# A helical minibinder for baculoviral IAP repeat containing 5b

Let's begin with a cysteine, the only one at the site, lying midway along an exposed helix among greasy and positively charged side chains. It belongs to our target, baculoviral IAP repeat containing 5b, from the bony fish group Osteoglossocephalai.

Here is the target: MASIEVLTERFSTHEKMYCQDLREQSFADWPFREECNCTPEKMAKAGFVHCPSQNEPDVACCFFCLIELEGWEPDDDPWTEHAKRSPNCGFLSMKKIFNELTVSEFFILEKERLKVFIRKVCHKKMAQLRDDMNHVLEGLKSQLETL

And here is the starting binder, 94 residues in three helices: MLEEFEEELEEEVEDFLDEFFKFLDKLMDEARKEFKKIVSSSGESYDRGYELFKKLKRIILSYFEDFEEQLDKIIENFLKSKEFQELLEEIKKK

A model of the two together, with the target as the first chain:
Amino acid sequence: MASIEVLTERFSTHEKMYCQDLREQSFADWPFREECNCTPEKMAKAGFVHCPSQNEPDVACCFFCLIELEGWEPDDDPWTEHAKRSPNCGFLSMKKIFNELTVSEFFILEKERLKVFIRKVCHKKMAQLRDDMNHVLEGLKSQLETL
Amino acid sequence: MLEEFEEELEEEVEDFLDEFFKFLDKLMDEARKEFKKIVSSSGESYDRGYELFKKLKRIILSYFEDFEEQLDKIIENFLKSKEFQELLEEIKKK
């Protein structure tokens, strides 16, 4: 899962990813290129940006809802997987392509993208708290077992 | 006690988000109205509306960063507190 620093960087840099061509360009090193459903073109059409990590070459993130998906298989349909995992994503609800948006419509979308980011940061901090508490408890359990 | 702290903090976060998103909605709606005025009166391009929006995002994120720092301090203080250490003593049974 992405750190808060990575989420913040993605939020800042993904404003330009309303552009489908830029999303597709991010998949230059994507492992599924031929004889599959999850091609770079289909991944980009579904709102994904390629976000590989050290040992995970198939991580994709939606530029809008910031959902991170991995473990892709050749037969996966990117739009279907996105809608299944993030049904309330505002990108999936868009009725127009980016070039057809009015500035007013863009403001509304950017407002929603901002709300998603803020929620994810808060959720991540709560998850970090839970992880920290569990780590302390595991340490305590280990100490008690040695007595 | 841990679950009580978690629940209380989660409620505090949700209360903040509710109020902050109301503030954000109001601010963004006013920005859209001002943009419409600018375009109507001057015939200006999208560039001025976009610059207004960018400044607004920066301001909103600055306010959120302040809350984020407060949340960090609350969490750190709890994990270092005597109350947390006493809770660990209660939990270490069997």

Every structure and every change in binding you'll hear about was computed, and none was measured. Each variant was made from the best design so far, which I'll call the parent. Residues numbered above 100 are the target's, and the rest are the binder's unless I say otherwise.

## Methionine 28 to phenylalanine

We start in the binder's first helix, where Met28 lay against the target's Lys111. The variant's affinity was estimated to be lower than the parent's, so methionine stayed. The ring still reached only Lys111, while Leu24 lost its hold on that lysine. Perhaps the stiffer side chain crowded its neighbour without finding new surface.

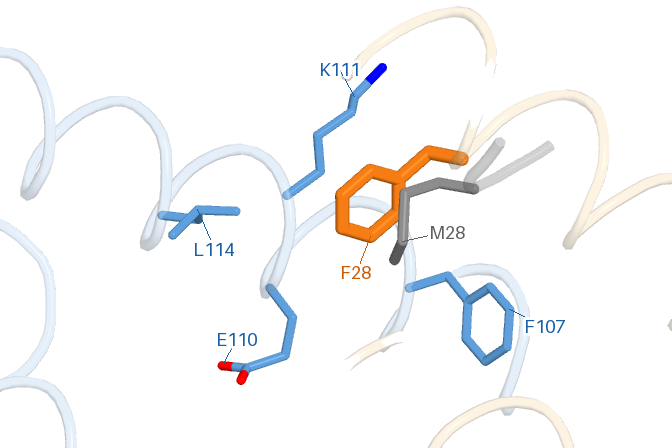
Methionine 28 to phenylalanine near Phe107, Glu110, Lys111 and Leu114, with the old side chain gray, the new one orange and target residues blue. Here and below, any dashes link polar atoms that lie close in one sampled model; the text follows the consensus of the predictions, so the two can differ.

## Leucine 24 to phenylalanine, methionine 28 to leucine, leucine 79 to methionine

Leu24 touched Lys111, Leu114 and Lys115, and Met28 shared Lys111. In the second helix, Leu79 grazed Leu129, Asp132 and Met133. Together, these mutations sharply reduced predicted engagement and were dropped. No reliable bound arrangement emerged, so I can't tell you which was responsible.

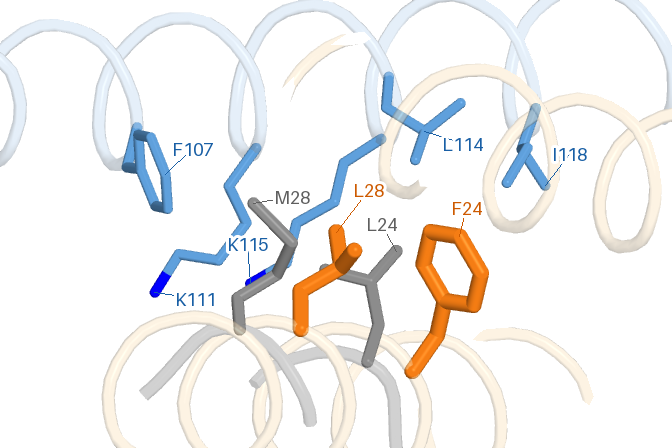
Leucine 24 to phenylalanine and methionine 28 to leucine near Phe107, Lys111, Leu114, Lys115 and Ile118, overlaid on the parent's pose.

## Glutamate 10 to aspartate, leucine 88 to phenylalanine

Glu10 rested on Met126, and Leu88, in the third helix, on Val136 and Leu140. Against the parent, this pair was predicted to bind far more weakly, and it went no further. Asp10 traded Met126 for a salt bridge to Arg130, and Phe88 kept only Leu140. The new bridge probably couldn't repay the lost packing, though either mutation might be to blame.

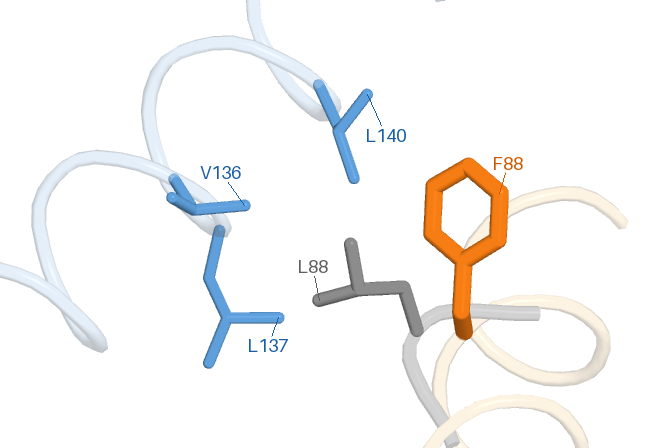
Leucine 88 to phenylalanine beside Val136, Leu137 and Leu140.

## Glutamate 6 to glutamine

Glu6 leaned on Arg130 and Met133 and formed a salt bridge with that arginine. The estimated affinity fell far below that of the parent, which was kept. Gln6 touched only Met133. It seems to have surrendered the charge pairing while remaining too polar to offer much packing in return.

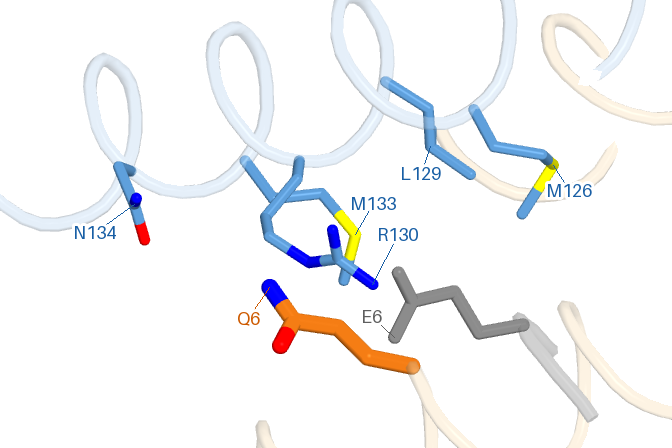
Glutamate 6 to glutamine among Met126, Leu129, Arg130, Met133 and Asn134.

## Glutamate 6 to leucine

Now take the same glutamate, with the same contacts, and make it hydrophobic. Modelled engagement improved, and this variant became the parent. Leu6 packed against Leu129 and Arg130, while nearby Glu3 took over the salt bridge. So the charge at position 6 was dispensable, apparently provided that good packing or another acid made up for it.

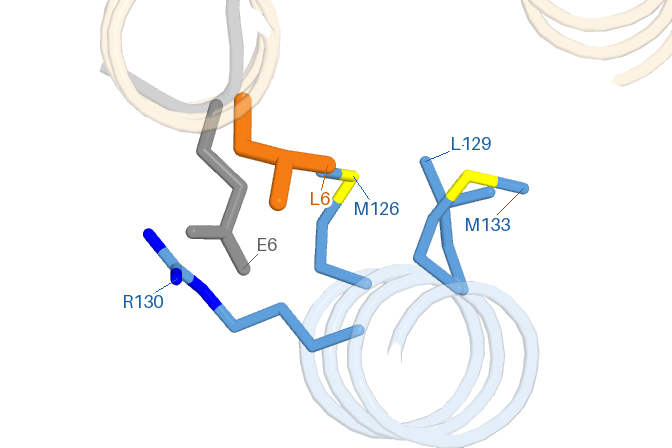
Glutamate 6 to leucine among Met126, Leu129, Arg130 and Met133.

## Aspartate 72 to leucine

Asp72, in the second helix, formed a salt bridge with Lys125. Next to the parent, the variant was predicted to be much weaker, and aspartate stayed. Leu72 found no lasting partner, and a returning bridge from Glu68 to Lys125 didn't rescue it. This spot probably faces the lysine's charged tip, which has little use for a hydrocarbon.

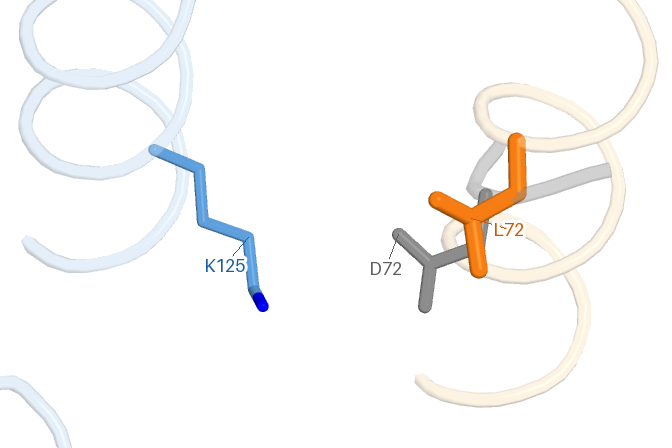
Aspartate 72 to leucine beside Lys125.

## Leucine 61 to threonine

Leu61 sat against Leu114 and Phe117. Affinity was estimated to be much lower than the parent's, so the mutation was discarded. Thr61 held neither partner. Threonine is shorter, more polar and less comfortable in a helix, and any of those could have mattered on this greasy patch.

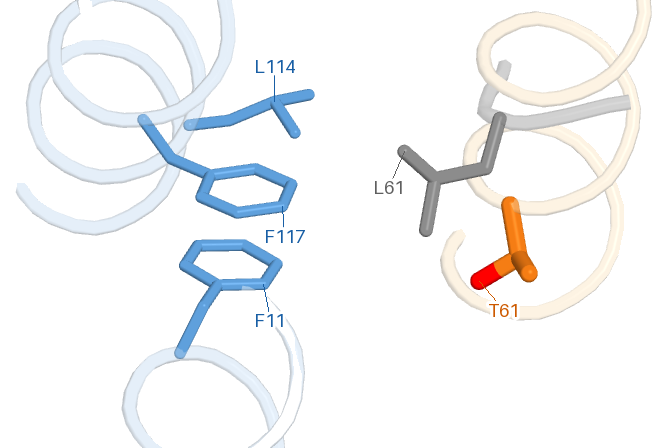
Leucine 61 to threonine near the target's Phe11, Leu114 and Phe117.

## Methionine 28 to phenylalanine, phenylalanine 35 to tyrosine, leucine 79 to methionine

In this parent, Met28 touched Lys111, Phe35 touched Val103 and Phe107, and Leu79 touched Met133. The combination increased predicted engagement, and all three mutations were carried forward. Phe28 now spread across Phe107, Glu110 and Lys111. Tyr35 kept Val103, Met79 reached both Leu129 and Met133, and Ala31 and Leu52 closed in on Phe107.

Notice that Phe28 alone had lowered predicted affinity in the starting design, and that Met79 had appeared in another rejected variant. Their value presumably depended on their surroundings, and no single mutation can take the credit.

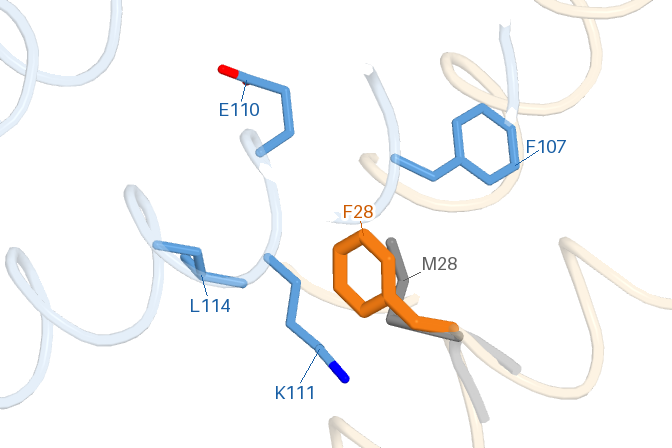
Methionine 28 to phenylalanine beside Phe107, Glu110, Lys111 and Leu114.

## Phenylalanine 20 to leucine, leucine 24 to arginine, phenylalanine 64 to valine

Phe20 met Ile118, Leu24 met Leu114, and Phe64 met Phe117 and Ile118. Compared with the parent, binding was computed to be far weaker, and the set was dropped. There was no trustworthy complex to inspect. My guess is that shrinking two rings while putting a positive charge near the target's lysines undid the hydrophobic centre.

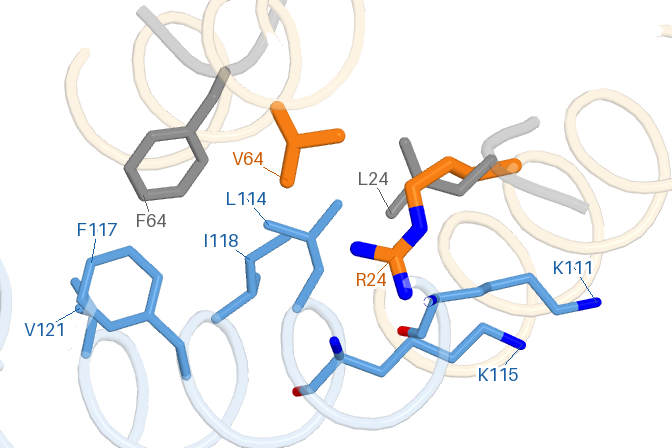
Leucine 24 to arginine and phenylalanine 64 to valine near Lys111, Leu114, Lys115, Phe117, Ile118 and Val121, overlaid on the parent's pose.

## Aspartate 18 to tyrosine

Asp18, in the first helix, only brushed Arg119. The variant's estimated affinity was close to that of the parent, which remained in place. Tyr18 made no consistent contact, so this position probably lay too far out to matter much.

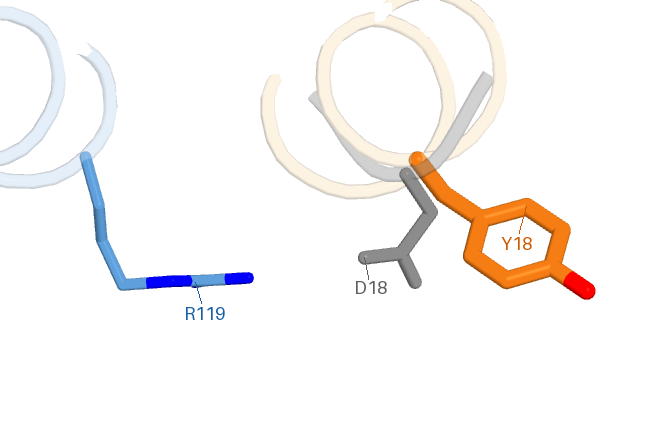
Aspartate 18 to tyrosine near Arg119.

## Phenylalanine 21 to glutamate, phenylalanine 28 to tyrosine, glycine 49 to phenylalanine

Phe21 covered Lys115, Ile118 and Arg119, and Phe28 covered Phe107, Glu110 and Lys111. Gly49, in the second helix, hardly reached Val103 and Phe107. Predicted engagement was reduced, and none of these was kept. Glu21 bridged to Arg119 but gave up Ile118, Tyr28 lost Glu110, and Phe49 merely skimmed Phe107. Here too, a new charge pair may have been poor payment for lost packing.

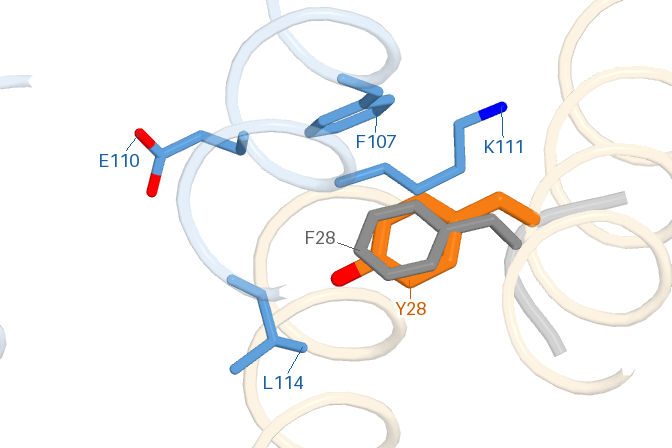
Phenylalanine 28 to tyrosine beside Phe107, Glu110, Lys111 and Leu114.

## Isoleucine 75 to leucine, phenylalanine 78 to tyrosine

Late in the second helix, Ile75 made only glancing contact with Lys125, Met126 and Leu129, and Phe78 had no regular partner. This variant was predicted to bind more strongly than the parent and replaced it. Leu75 settled onto Lys125 and Leu129, while Tyr78 lightly touched Leu129 and Met133. Nearby, Met79 gained Asp132 and Phe84 gained Leu137. Leucine branches farther from the backbone than isoleucine, which may have improved the fit, but the two mutations were never separated.

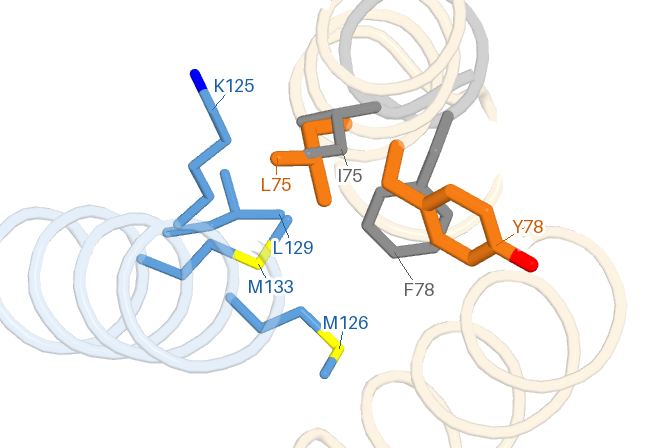
Isoleucine 75 to leucine and phenylalanine 78 to tyrosine near Lys125, Met126, Leu129 and Met133.

## Phenylalanine 67 to tyrosine

That brings us to our cysteine, Cys122, which Phe67 covered along with Ile118. Affinity was estimated to be below the parent's, so phenylalanine stayed. Tyr67 held on to neither residue. The extra hydroxyl was probably awkward to bury on such a nonpolar surface.

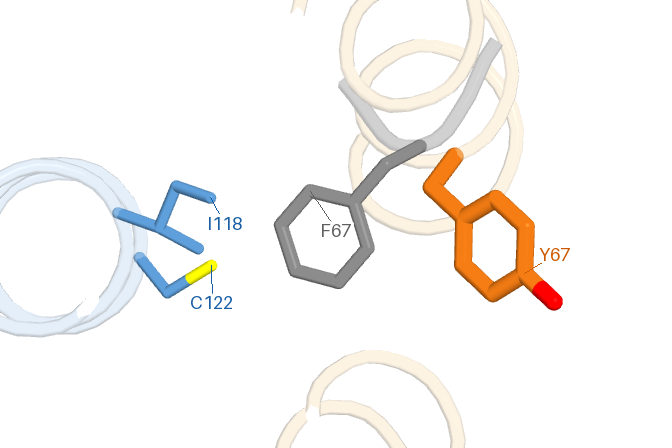
Phenylalanine 67 to tyrosine beside Ile118 and Cys122.

## Phenylalanine 67 to leucine, glutamate 68 to aspartate

Phe67 again started on Ile118 and Cys122, while Glu68 scarcely met Val121 and Lys125. Modelled engagement declined, and the parent stood. Asp68 gained a salt bridge to Lys125, but Leu67 reached only Ile118. Leucine may have been too small to span the patch, although the aspartate could also have contributed.

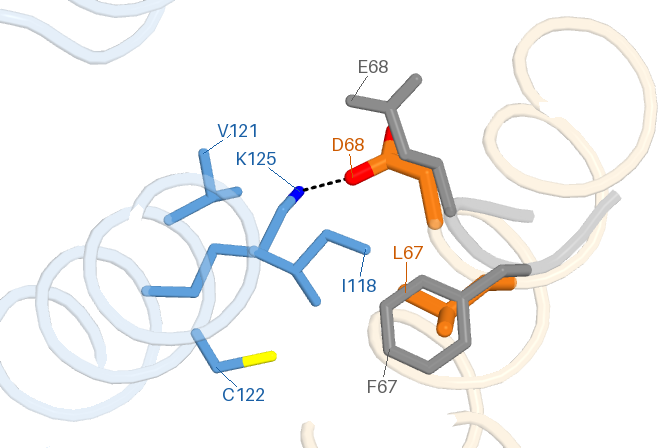
Phenylalanine 67 to leucine and glutamate 68 to aspartate near Ile118, Val121, Cys122 and Lys125.

## Phenylalanine 67 to asparagine

Here a small amide replaced the ring over Ile118 and Cys122. Relative to the parent, predicted binding was weaker, and the mutation was set aside. Asn67 lost both contacts, even as Phe16 picked up the cysteine. That fits a position needing both size and nonpolar character.

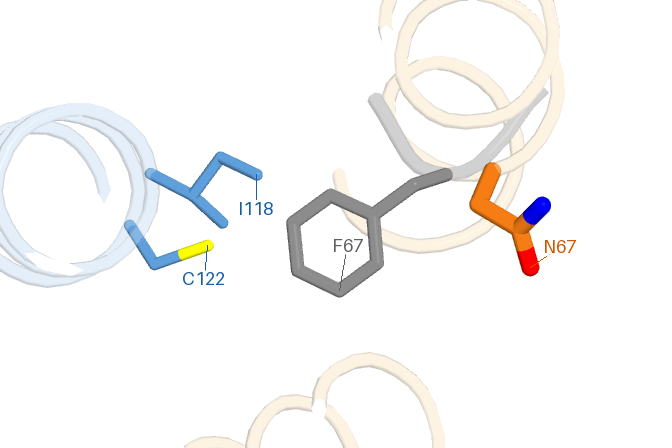
Phenylalanine 67 to asparagine beside Ile118 and Cys122.

## Leucine 71 to glutamine

One helical turn along, Leu71 lay against Cys122 and Lys125. The variant's estimated affinity was lower than the parent's, and leucine was retained. Gln71 made no persistent contact. A polar amide likely suited neither the cysteine nor the lysine's hydrocarbon stem.

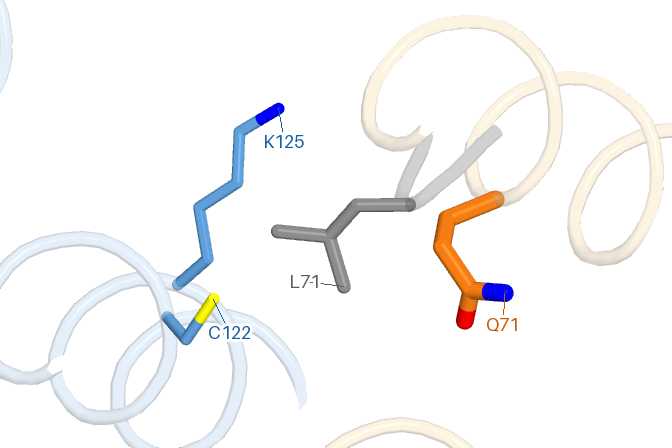
Leucine 71 to glutamine beside Cys122 and Lys125.

## Phenylalanine 67 to valine, leucine 71 to tyrosine

These positions shared Cys122, with Phe67 also on Ile118 and Leu71 also on Lys125. Predicted engagement dropped steeply, and the parent was unchanged. Neither new side chain kept a stable contact. Valine was plausibly too short and tyrosine too bulky or polar, leaving the cysteine poorly covered.

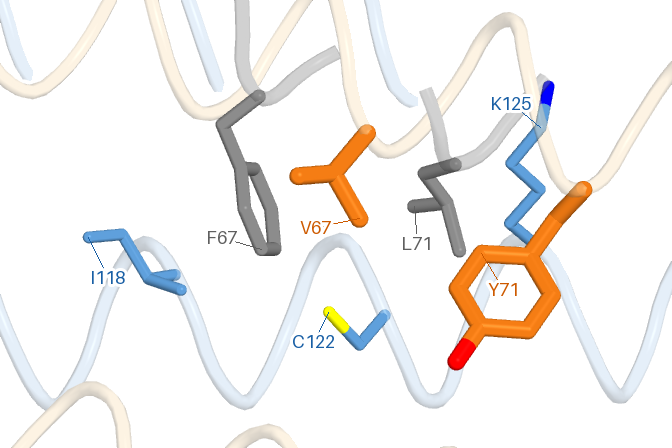
Phenylalanine 67 to valine and leucine 71 to tyrosine near Ile118, Cys122 and Lys125.

## Lysine 92 to arginine

Lys92, near the end of the third helix, rested on Leu140. Variant and parent were predicted to be about equivalent, and lysine stayed. Arg92 made the same contact, presumably because either residue's long stem could supply it.

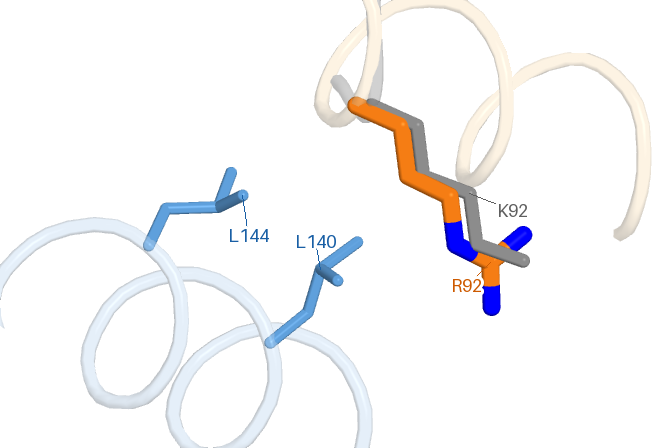
Lysine 92 to arginine near Leu140 and Leu144.

## What this target wants from a binder

The best design overall carried Leu6, Phe28, Tyr35, Leu75, Tyr78 and Met79. It was predicted to bind far better than the starting design, with a confidently modelled interface.

Here is its sequence: MLEEFLEELEEEVEDFLDEFFKFLDKLFDEARKEYKKIVSSSGESYDRGYELFKKLKRIILSYFEDFEEQLDKILENYMKSKEFQELLEEIKKK

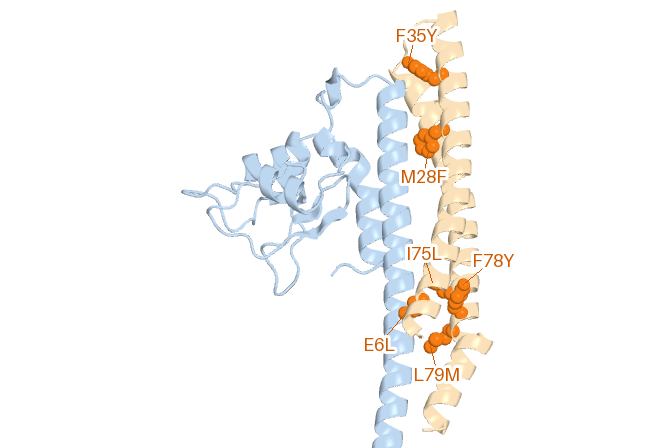
The final complex, with the target pale blue, the binder pale orange and side chains that differ from the start as orange spheres.

So what should you take home? The predictions favored a long, closely fitted hydrophobic face. At its centre, Phe20, Phe21, Leu24 and Phe64 covered the patch around Leu114, Phe117 and Ile118, while Phe67 and Leu71 covered Cys122. Leucine also beat threonine at 61, although it wasn't among the final contacts. At one end, Phe28 and Phe53 met Phe107, with the ring at 28 favored only alongside other mutations. Toward the other, Leu75, Met79, Phe84 and Leu88 followed the target from Leu129 to Leu140, and leucine at 6 lay on Arg130.

Along the edges, the models favored acids facing the target's basic residues. The clearest case was Asp72 with Lys125, while Glu3 paired with Arg130, Glu14 with Arg119, and Asp25 with Lys111 and Lys115. Positions 18 and 92 tolerated the replacements tried.

Finally, the predictions argued against shrinking the central side chains or making them polar, even by a hydroxyl at 67, against trading packing for a new salt bridge, and against removing an acid with nothing to make up for it.